# A minibinder against Armatimonas MutT

Target, the NUDIX-family 8-oxo-dGTP pyrophosphatase MutT from Armatimonas (possibly one domain of it): MPTFPTRPPNSVQVVLWDGDGRVLLQKREDFRLWSLPGGGIESGETPEDAAVREVREETGLAITVERCVGFYWRPDLPGGGALIQVYLGRVVGKVGESGWESVAVDWFPLDKLPRSVPGWTRTVLTDAVVGGAPVRRIQRLPLWKAWLVRLLYALRSLRNRLMRRG

Starting binder, 67 residues: NPLVEQIKAVKNTDPERAAALLLQLYSQLVDEGKTMIDMLDALAEIFPENDPSLPKIYFIVERRANQ

Modelled complex:
Amino acid sequence: MPTFPTRPPNSVQVVLWDGDGRVLLQKREDFRLWSLPGGGIESGETPEDAAVREVREETGLAITVERCVGFYWRPDLPGGGALIQVYLGRVVGKVGESGWESVAVDWFPLDKLPRSVPGWTRTVLTDAVVGGAPVRRIQRLPLWKAWLVRLLYALRSLRNRLMRRG
Amino acid sequence: NPLVEQIKAVKNTDPERAAALLLQLYSQLVDEGKTMIDMLDALAEIFPENDPSLPKIYFIVERRANQ
Repeated sequence: MPTFPTRPPNSVQVVLWDGDGRVLLQKREDFRLWSLPGGGIESGETPEDAAVREVREETGLAITVERCVGFYWRPDLPGGGALIQVYLGRVVGKVGESGWESVAVDWFPLDKLPRSVPGWTRTVLTDAVVGGAPVRRIQRLPLWKAWLVRLLYALRSLRNRLMRRG
Repeated sequence: NPLVEQIKAVKNTDPERAAALLLQLYSQLVDEGKTMIDMLDALAEIFPENDPSLPKIYFIVERRANQ
């Protein structure tokens, strides 16, 4: 089995419960996927600080970090892969206008997640529900599907480049 | 989708044209509001498992994206 990387995570995501079996998801403009709020860890920033900042920027919510859910390595994503540290958080207030500059932010019951939520996110949500010590998972795609994903991202990059020029 | 059939017809003999048609297909799906799942389904129809044209065409698209 491939070994889990020893490098620090380069991004964070946060699972937020509403106390009623719902999770906060964010719909990104690119590919119109519902995903967990989160983003890149900035220079000099702890992963916990990044999680709080990203949730505030994307949703306008103030949170506390309750625990680490786990570390998820997605080697098949562009840029040498994504090593994501996921936290369970709790909403403690609203600190600004809806900072949802993404297409949408909303709460979903765990048994009625949008179809566009990827399987690797569904695994993260299951881990958060189960609880316990932080997990370490390698989330690989079958090789053929990894090529399809690479092609799709390259097409997006090409379209974005041509639209900037035009 | 007629673009899917056009790409399937040329992917092995004219990969540069297949890359151009793929961009056209991607743009069409974006304009129609299709999801990533819909887009991946279209690509999977064009490129069956282990299709050797897929990496070749990927590198053409990636090269053009970085020019």

The site centered on a target helix running from W144 to L162, largely hydrophobic but dotted with arginines. Nearby lay two other target segments, F31 to L33 and the loop from R115 to P118. Binder helices 2, 3 and 4 faced this surface. All structures and outcomes here were computed, and none was measured in an experiment.

Each variant was made from the working design, the best up to that point, and compared with it. Substitutions always refer to the binder.

## Binder helix 3

The first variant was I37→L, where isoleucine had rested against target R115. The prediction was neutral for binding. Leucine only grazed R115, while binder T35 picked up target S116. Exchanging similar aliphatic side chains apparently mattered little here, and I37 stayed.

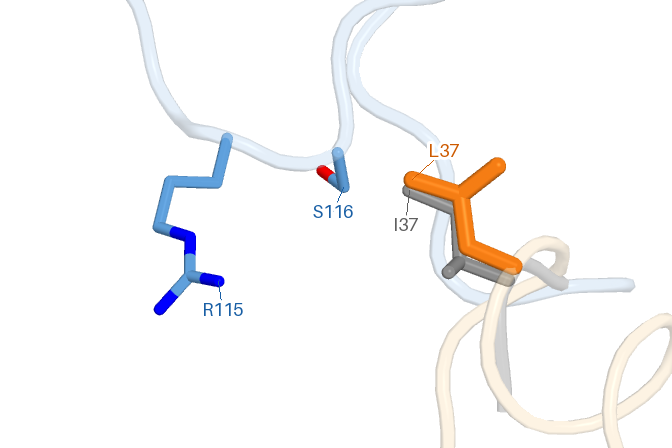
I37→L beside target R115 and S116, with the old side chain gray, the new one orange and target residues blue. Only one of the repeated predictions is pictured each time, with dashes for its possible hydrogen bonds; the text follows the consensus of the predictions, so the two can differ.

Next came L40→Y, at a leucine nestled against target L148, V149 and L152. The resulting binder was predicted to be about as tight as the working design. Tyrosine kept only L148, and binder M36 lost target V149. The contacts did not explain why this thinner packing was tolerated. L40 was retained.

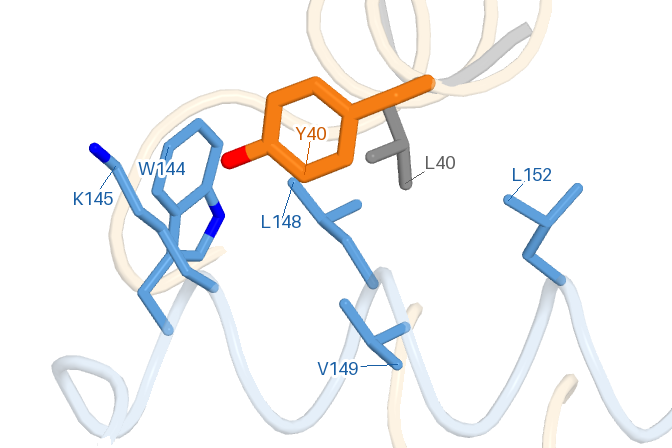
L40→Y with target W144, K145, L148, V149 and L152.

## Around target W147 and the R115 loop

S53→A and P55→E were tried together. The serine had no lasting target contact, and the proline lay against target W147. The predicted binding outlook was unchanged. A53 stayed clear of the target, while E55 both packed against W147 and hydrogen-bonded to it. Binder D38 gained a salt bridge to target R115, but binder F47 lost its backbone hydrogen bond to target W144. Gains and losses may have canceled, and the pair was not kept.

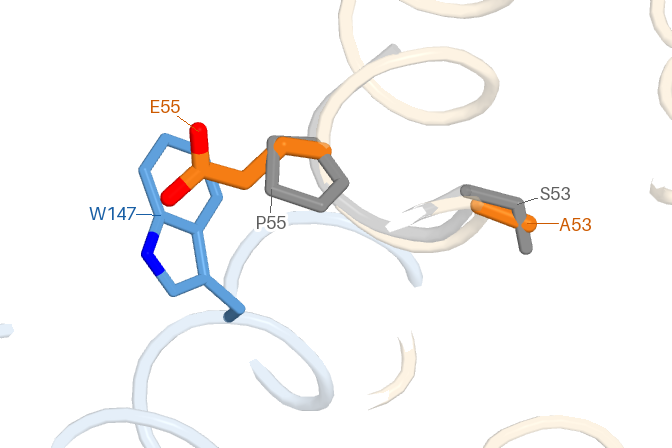
P55→E and S53→A near target W147.

L40→P and L54→W replaced two leucines, the first touching target L148, V149 and L152, the second W147, L148 and L151. As far as modelled binding went, the pair was highly detrimental. P40 made no persistent contact, W54 reached only W147, and binder M36 lost its backbone hydrogen bond to target F31. Proline lacks an amide hydrogen and may have distorted helix 3, though the tryptophan could also have contributed. Both were dropped.

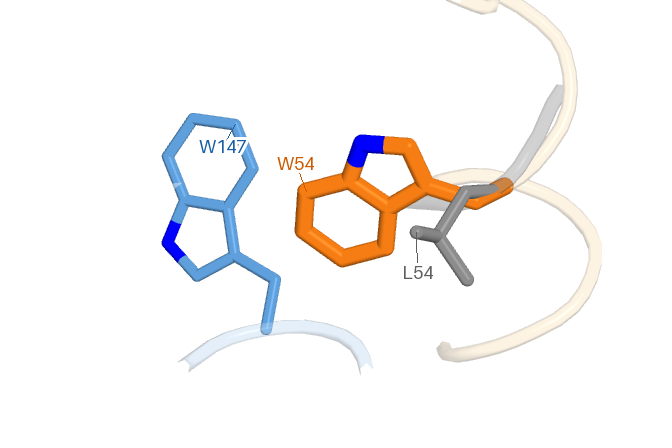
L54→W beside target W147, with the old binder laid onto the new pose.

The next variant combined F47→I and Y58→M. F47 had covered target L148 and L151 and made a backbone hydrogen bond to W144, while Y58 had touched target W147, R150 and A154. The computed verdict was neutral. I47 held only L148, and M58 traded A154 for L151. Binder L43 also reached target L148, so the nonpolar surface seemed able to accept some repacking. The working design stood.

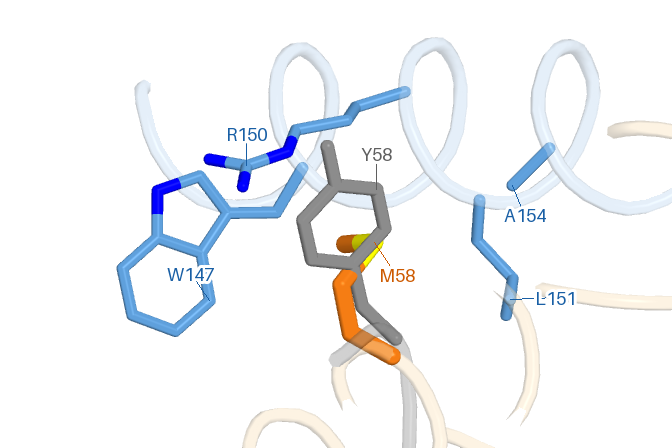
Y58→M among target W147, R150, L151 and A154.

I37→F was then paired with P55→E, altering the residues against target R115 and W147, respectively. The result was a binder predicted to be tighter than the working design. F37 spread across target L33, R115, S116, V117 and P118, E55 packed on W147, and binder D38 formed a salt bridge with R115. The ring plausibly covered a patch that isoleucine and leucine could not span. E55 had already appeared in a neutral pair, which pointed toward F37, but neither was tested alone. Both were carried forward.

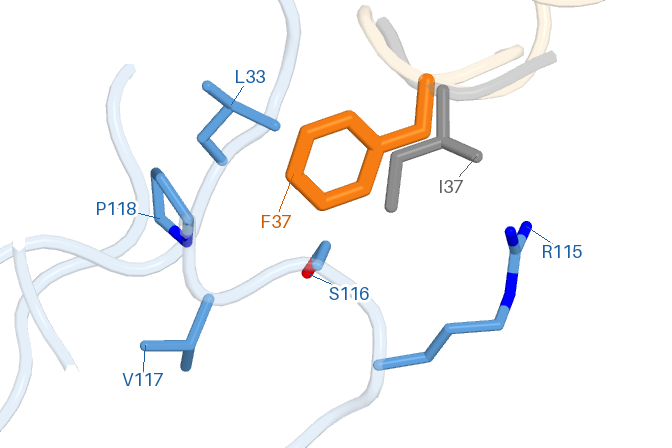
I37→F against target L33, R115, S116, V117 and P118.

## The R159 end of the target helix

L23→R changed a leucine that lay on target L158 and R159. The predicted outlook for binding was negative. Arginine kept L158 and reached L162 but left R159, and binder S27 lost a hydrogen bond it had been making to R159. A positive side chain probably suited this arginine-bearing stretch less well than a nonpolar one. L23 remained.

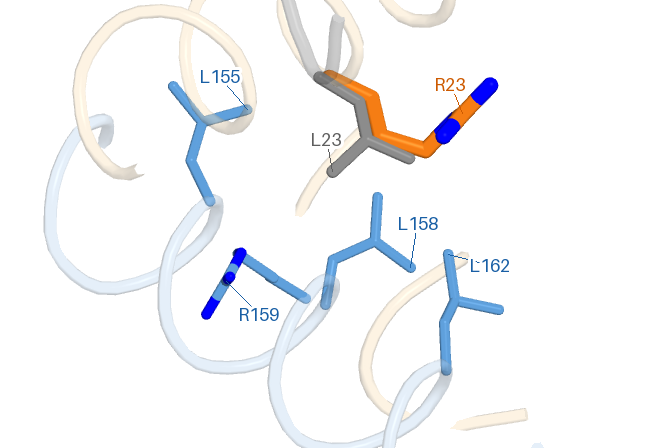
L23→R with target L155, L158, R159 and L162.

V30→A and K34→R involved a valine touching target R159 and a lysine just brushing target R32. For modelled binding, the combination was detrimental. A30 scarcely reached R159, and R34 had no regular partner. Binder S27 lost its bond to R159, and binder D38 its salt bridge to target R115. Weaker support around R159 was a possible cause, although the two effects could not be separated. Neither substitution was kept.

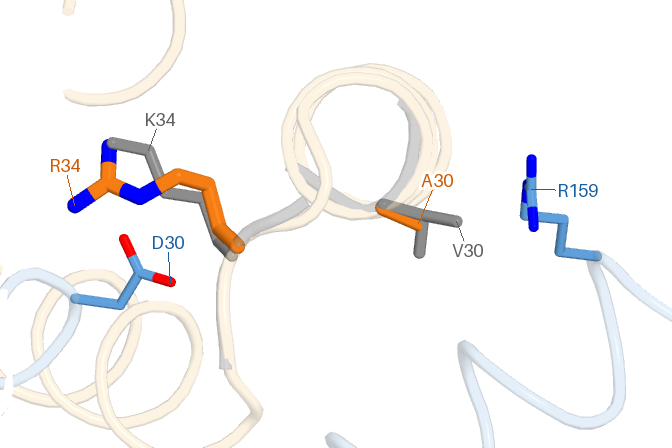
V30→A and K34→R with target D30 and R159, the old binder laid onto the new pose.

Another variant joined S27→N and V61→A. The serine had hydrogen-bonded to target R159, and the valine had sat against target L151, A154 and L155. The computed verdict was stabilizing for binding. N27 preserved the hydrogen bond, while A61 only skimmed the valine's partners and L158. No obvious new contact accounted for the gain. Asparagine may have met R159 at a better angle, or alanine, which favors helices, may have eased the fit of helix 4. Both entered the working design.

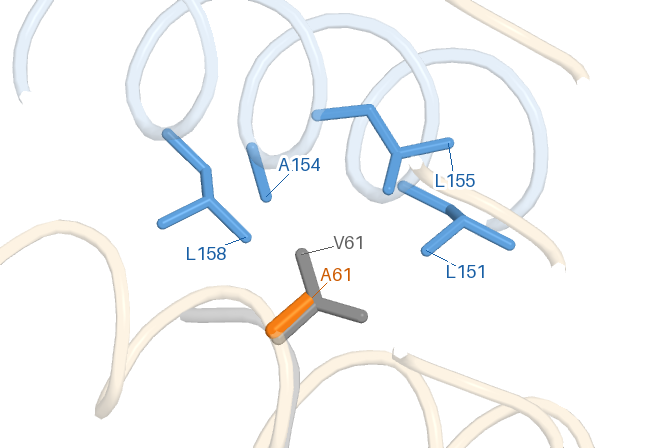
V61→A facing target L151, A154, L155 and L158.

## The hydrophobic face of the target helix

L40→F returned to the leucine on target L148, V149 and L152. The resulting binder was predicted to be far looser than the working design. Phenylalanine gave up L152 and leaned toward target K145, while binder A44 and F47 lost their contacts with target W144. The ring may have unsettled that end of the interface. Yet the similarly sized tyrosine had been tolerated in the starting design, so bulk alone was not a sufficient explanation. L40 stayed.

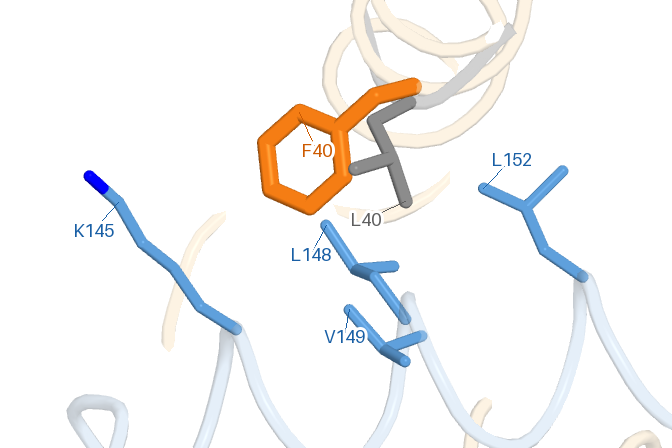
L40→F with target K145, L148, V149 and L152.

Y26→E came with A44→R. The tyrosine had spanned target F31, L152, L155, R156 and R159, and the alanine had touched target W144. The predicted binding outlook was strongly negative. E26 made a salt bridge to R156 and a hydrogen bond to its backbone, but no longer covered F31 or L152. R44 kept W144 while bringing positive charge close to target K145. Lost aromatic packing, charge repulsion or both likely outweighed the new polar bonds, and the pair was discarded.

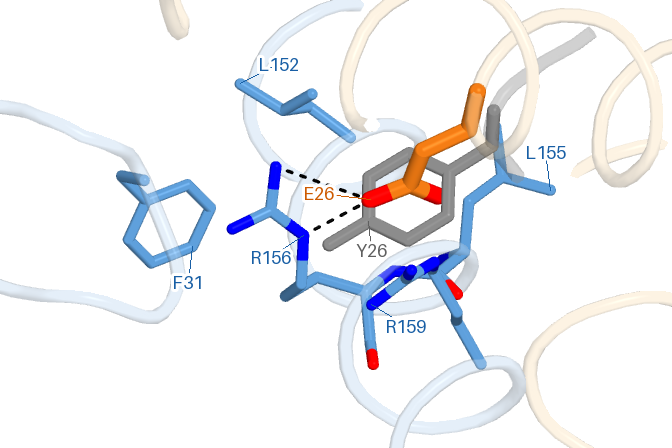
Y26→E with target F31, L152, L155, R156 and R159.

L22→R and A44→G replaced the residues resting on target L155 and W144, respectively. The pair was highly detrimental to computed binding. Neither new residue held a contact, the binder shifted on the target, and binder F47 lost its bond to W144. Arginine is a poor partner for a leucine surface and glycine tends to loosen helices, so either could have been responsible. The working design was unchanged.

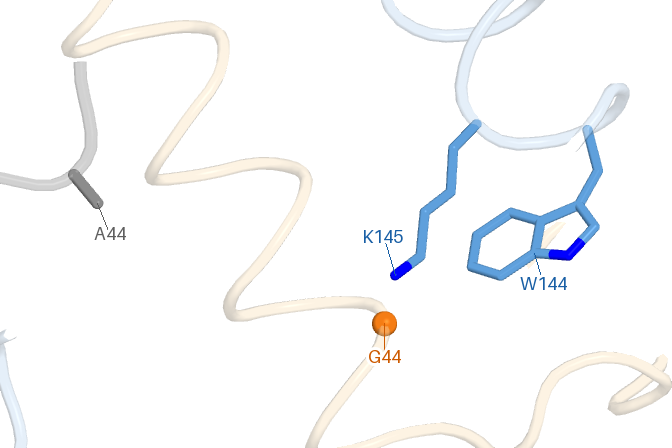
A44→G near target W144 and K145, with the old binder laid onto the new pose.

## Helix 3 and its surroundings

T35→D altered a loop threonine that only lightly touched target F31, R32, L33 and S116. The prediction was stabilizing for binding. Aspartate packed against R32 and L33 and hydrogen-bonded to S116. A short polar side chain seemed to seat this loop more firmly between the two target segments. D35 was carried forward.

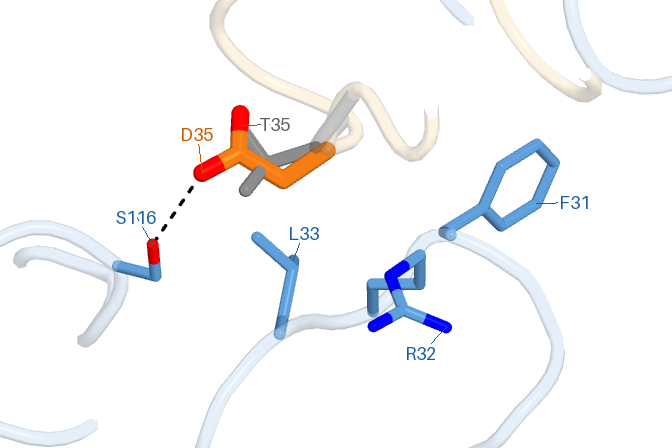
T35→D among target F31, R32, L33 and S116.

D35→N was evaluated with E49→H, changing that aspartate on target R32, L33 and S116 and a glutamate lying against target W144. The binder was predicted to be as tight as the working design. N35 kept R32 and L33 but lost the bond to S116. H49 packed on and hydrogen-bonded to W144, while binder F47 lost its own bond there. Either the charge and hydrogen bond of D35 were dispensable, or histidine compensated. D35 and E49 stayed.

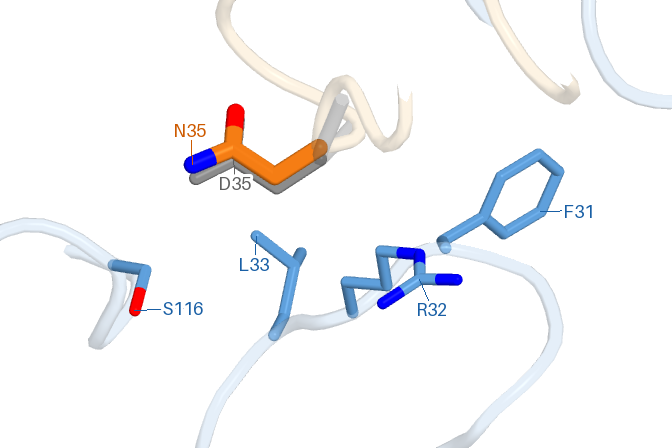
D35→N with target F31, R32, L33 and S116.

L23→G and F47→N removed a leucine from target L158 and R159 and a phenylalanine from target W144, L148 and L151. The modelled binding outlook was negative. G23 merely grazed target L155, N47 made no lasting contact, and binder A44 lost W144. Nonpolar cover disappeared at both ends of the target helix, a likely cause that could not be assigned to one position. The variant was set aside.

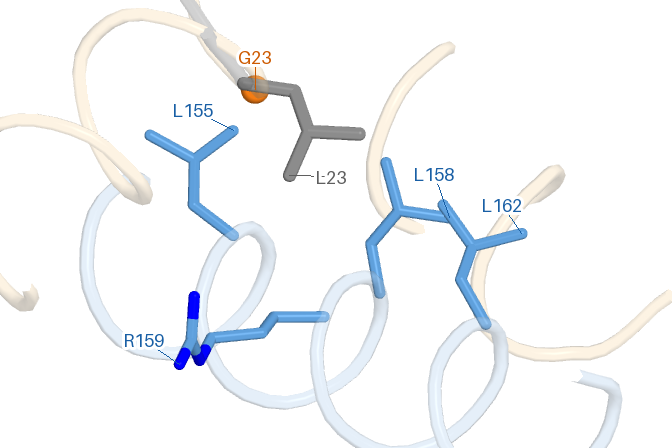
L23→G beside target L155, L158, R159 and L162.

F37→E and M39→F changed the ring lying across target L33 and R115 to P118, and a methionine on target F31 and L152. For predicted binding, this was highly detrimental. E37 touched only R115, without a salt bridge, and binder D35 lost its bond to target S116. F39 kept both of the methionine's partners, so the missing ring at 37 was the likelier cause, though it was not isolated. Neither substitution was adopted.

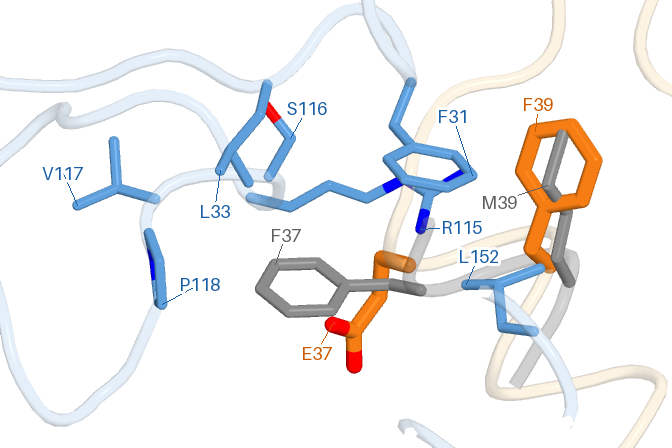
F37→E and M39→F with target F31, L33, R115 to P118, and L152.

## The interface as a whole

The best design carried S27→N, T35→D, I37→F, P55→E and V61→A. It was predicted to bind far better than the starting design, with a confidently modelled interface.

Final sequence: NPLVEQIKAVKNTDPERAAALLLQLYNQLVDEGKDMFDMLDALAEIFPENDPSLEKIYFIAERRANQ

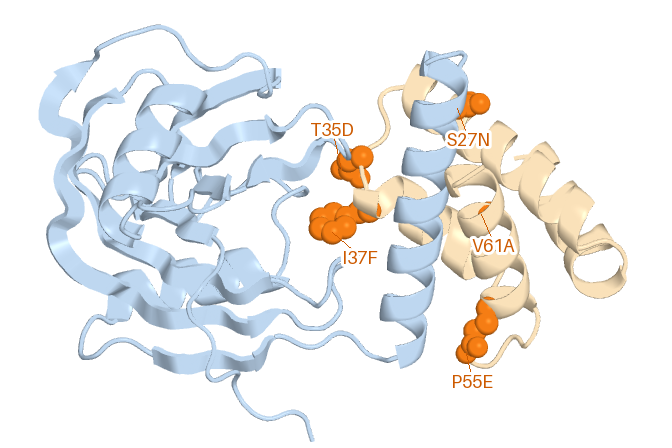
The final complex, with the target pale blue, the binder pale orange and side chains that differ from the start as orange spheres.

The predictions favored a continuous nonpolar surface against the target helix. Binder L22, L23, Y26, M36, M39, L40, L43, F47 and L54 supplied it, covering target L148, V149, L151, L152, L155 and L158. Leucine was the safest choice at binder position 40, and alanine at 44 sat well against target W144. There was some latitude at 47 and 58, where other hydrophobic residues were tolerated together.

Toward the target's R115 loop, the predictions favored an aromatic ring at binder position 37 and a short polar residue, aspartate or possibly asparagine, at 35. Target R159 was well served by a hydrogen-bonding side chain at binder position 27, flanked by nonpolar L23 and V30. N27 and A61 were favored as a pair, and E55 only in company with F37.

The clearest single substitutions to avoid were arginine at 23 and phenylalanine at 40. Evidence from pairs also argued against proline or glycine in the contacting helices, arginine at 22 or 44, and glutamate in place of the rings at 26 or 37. Although this site is rich in arginines, the predictions favored keeping its hydrophobic surface covered over trading that cover for opposite charges.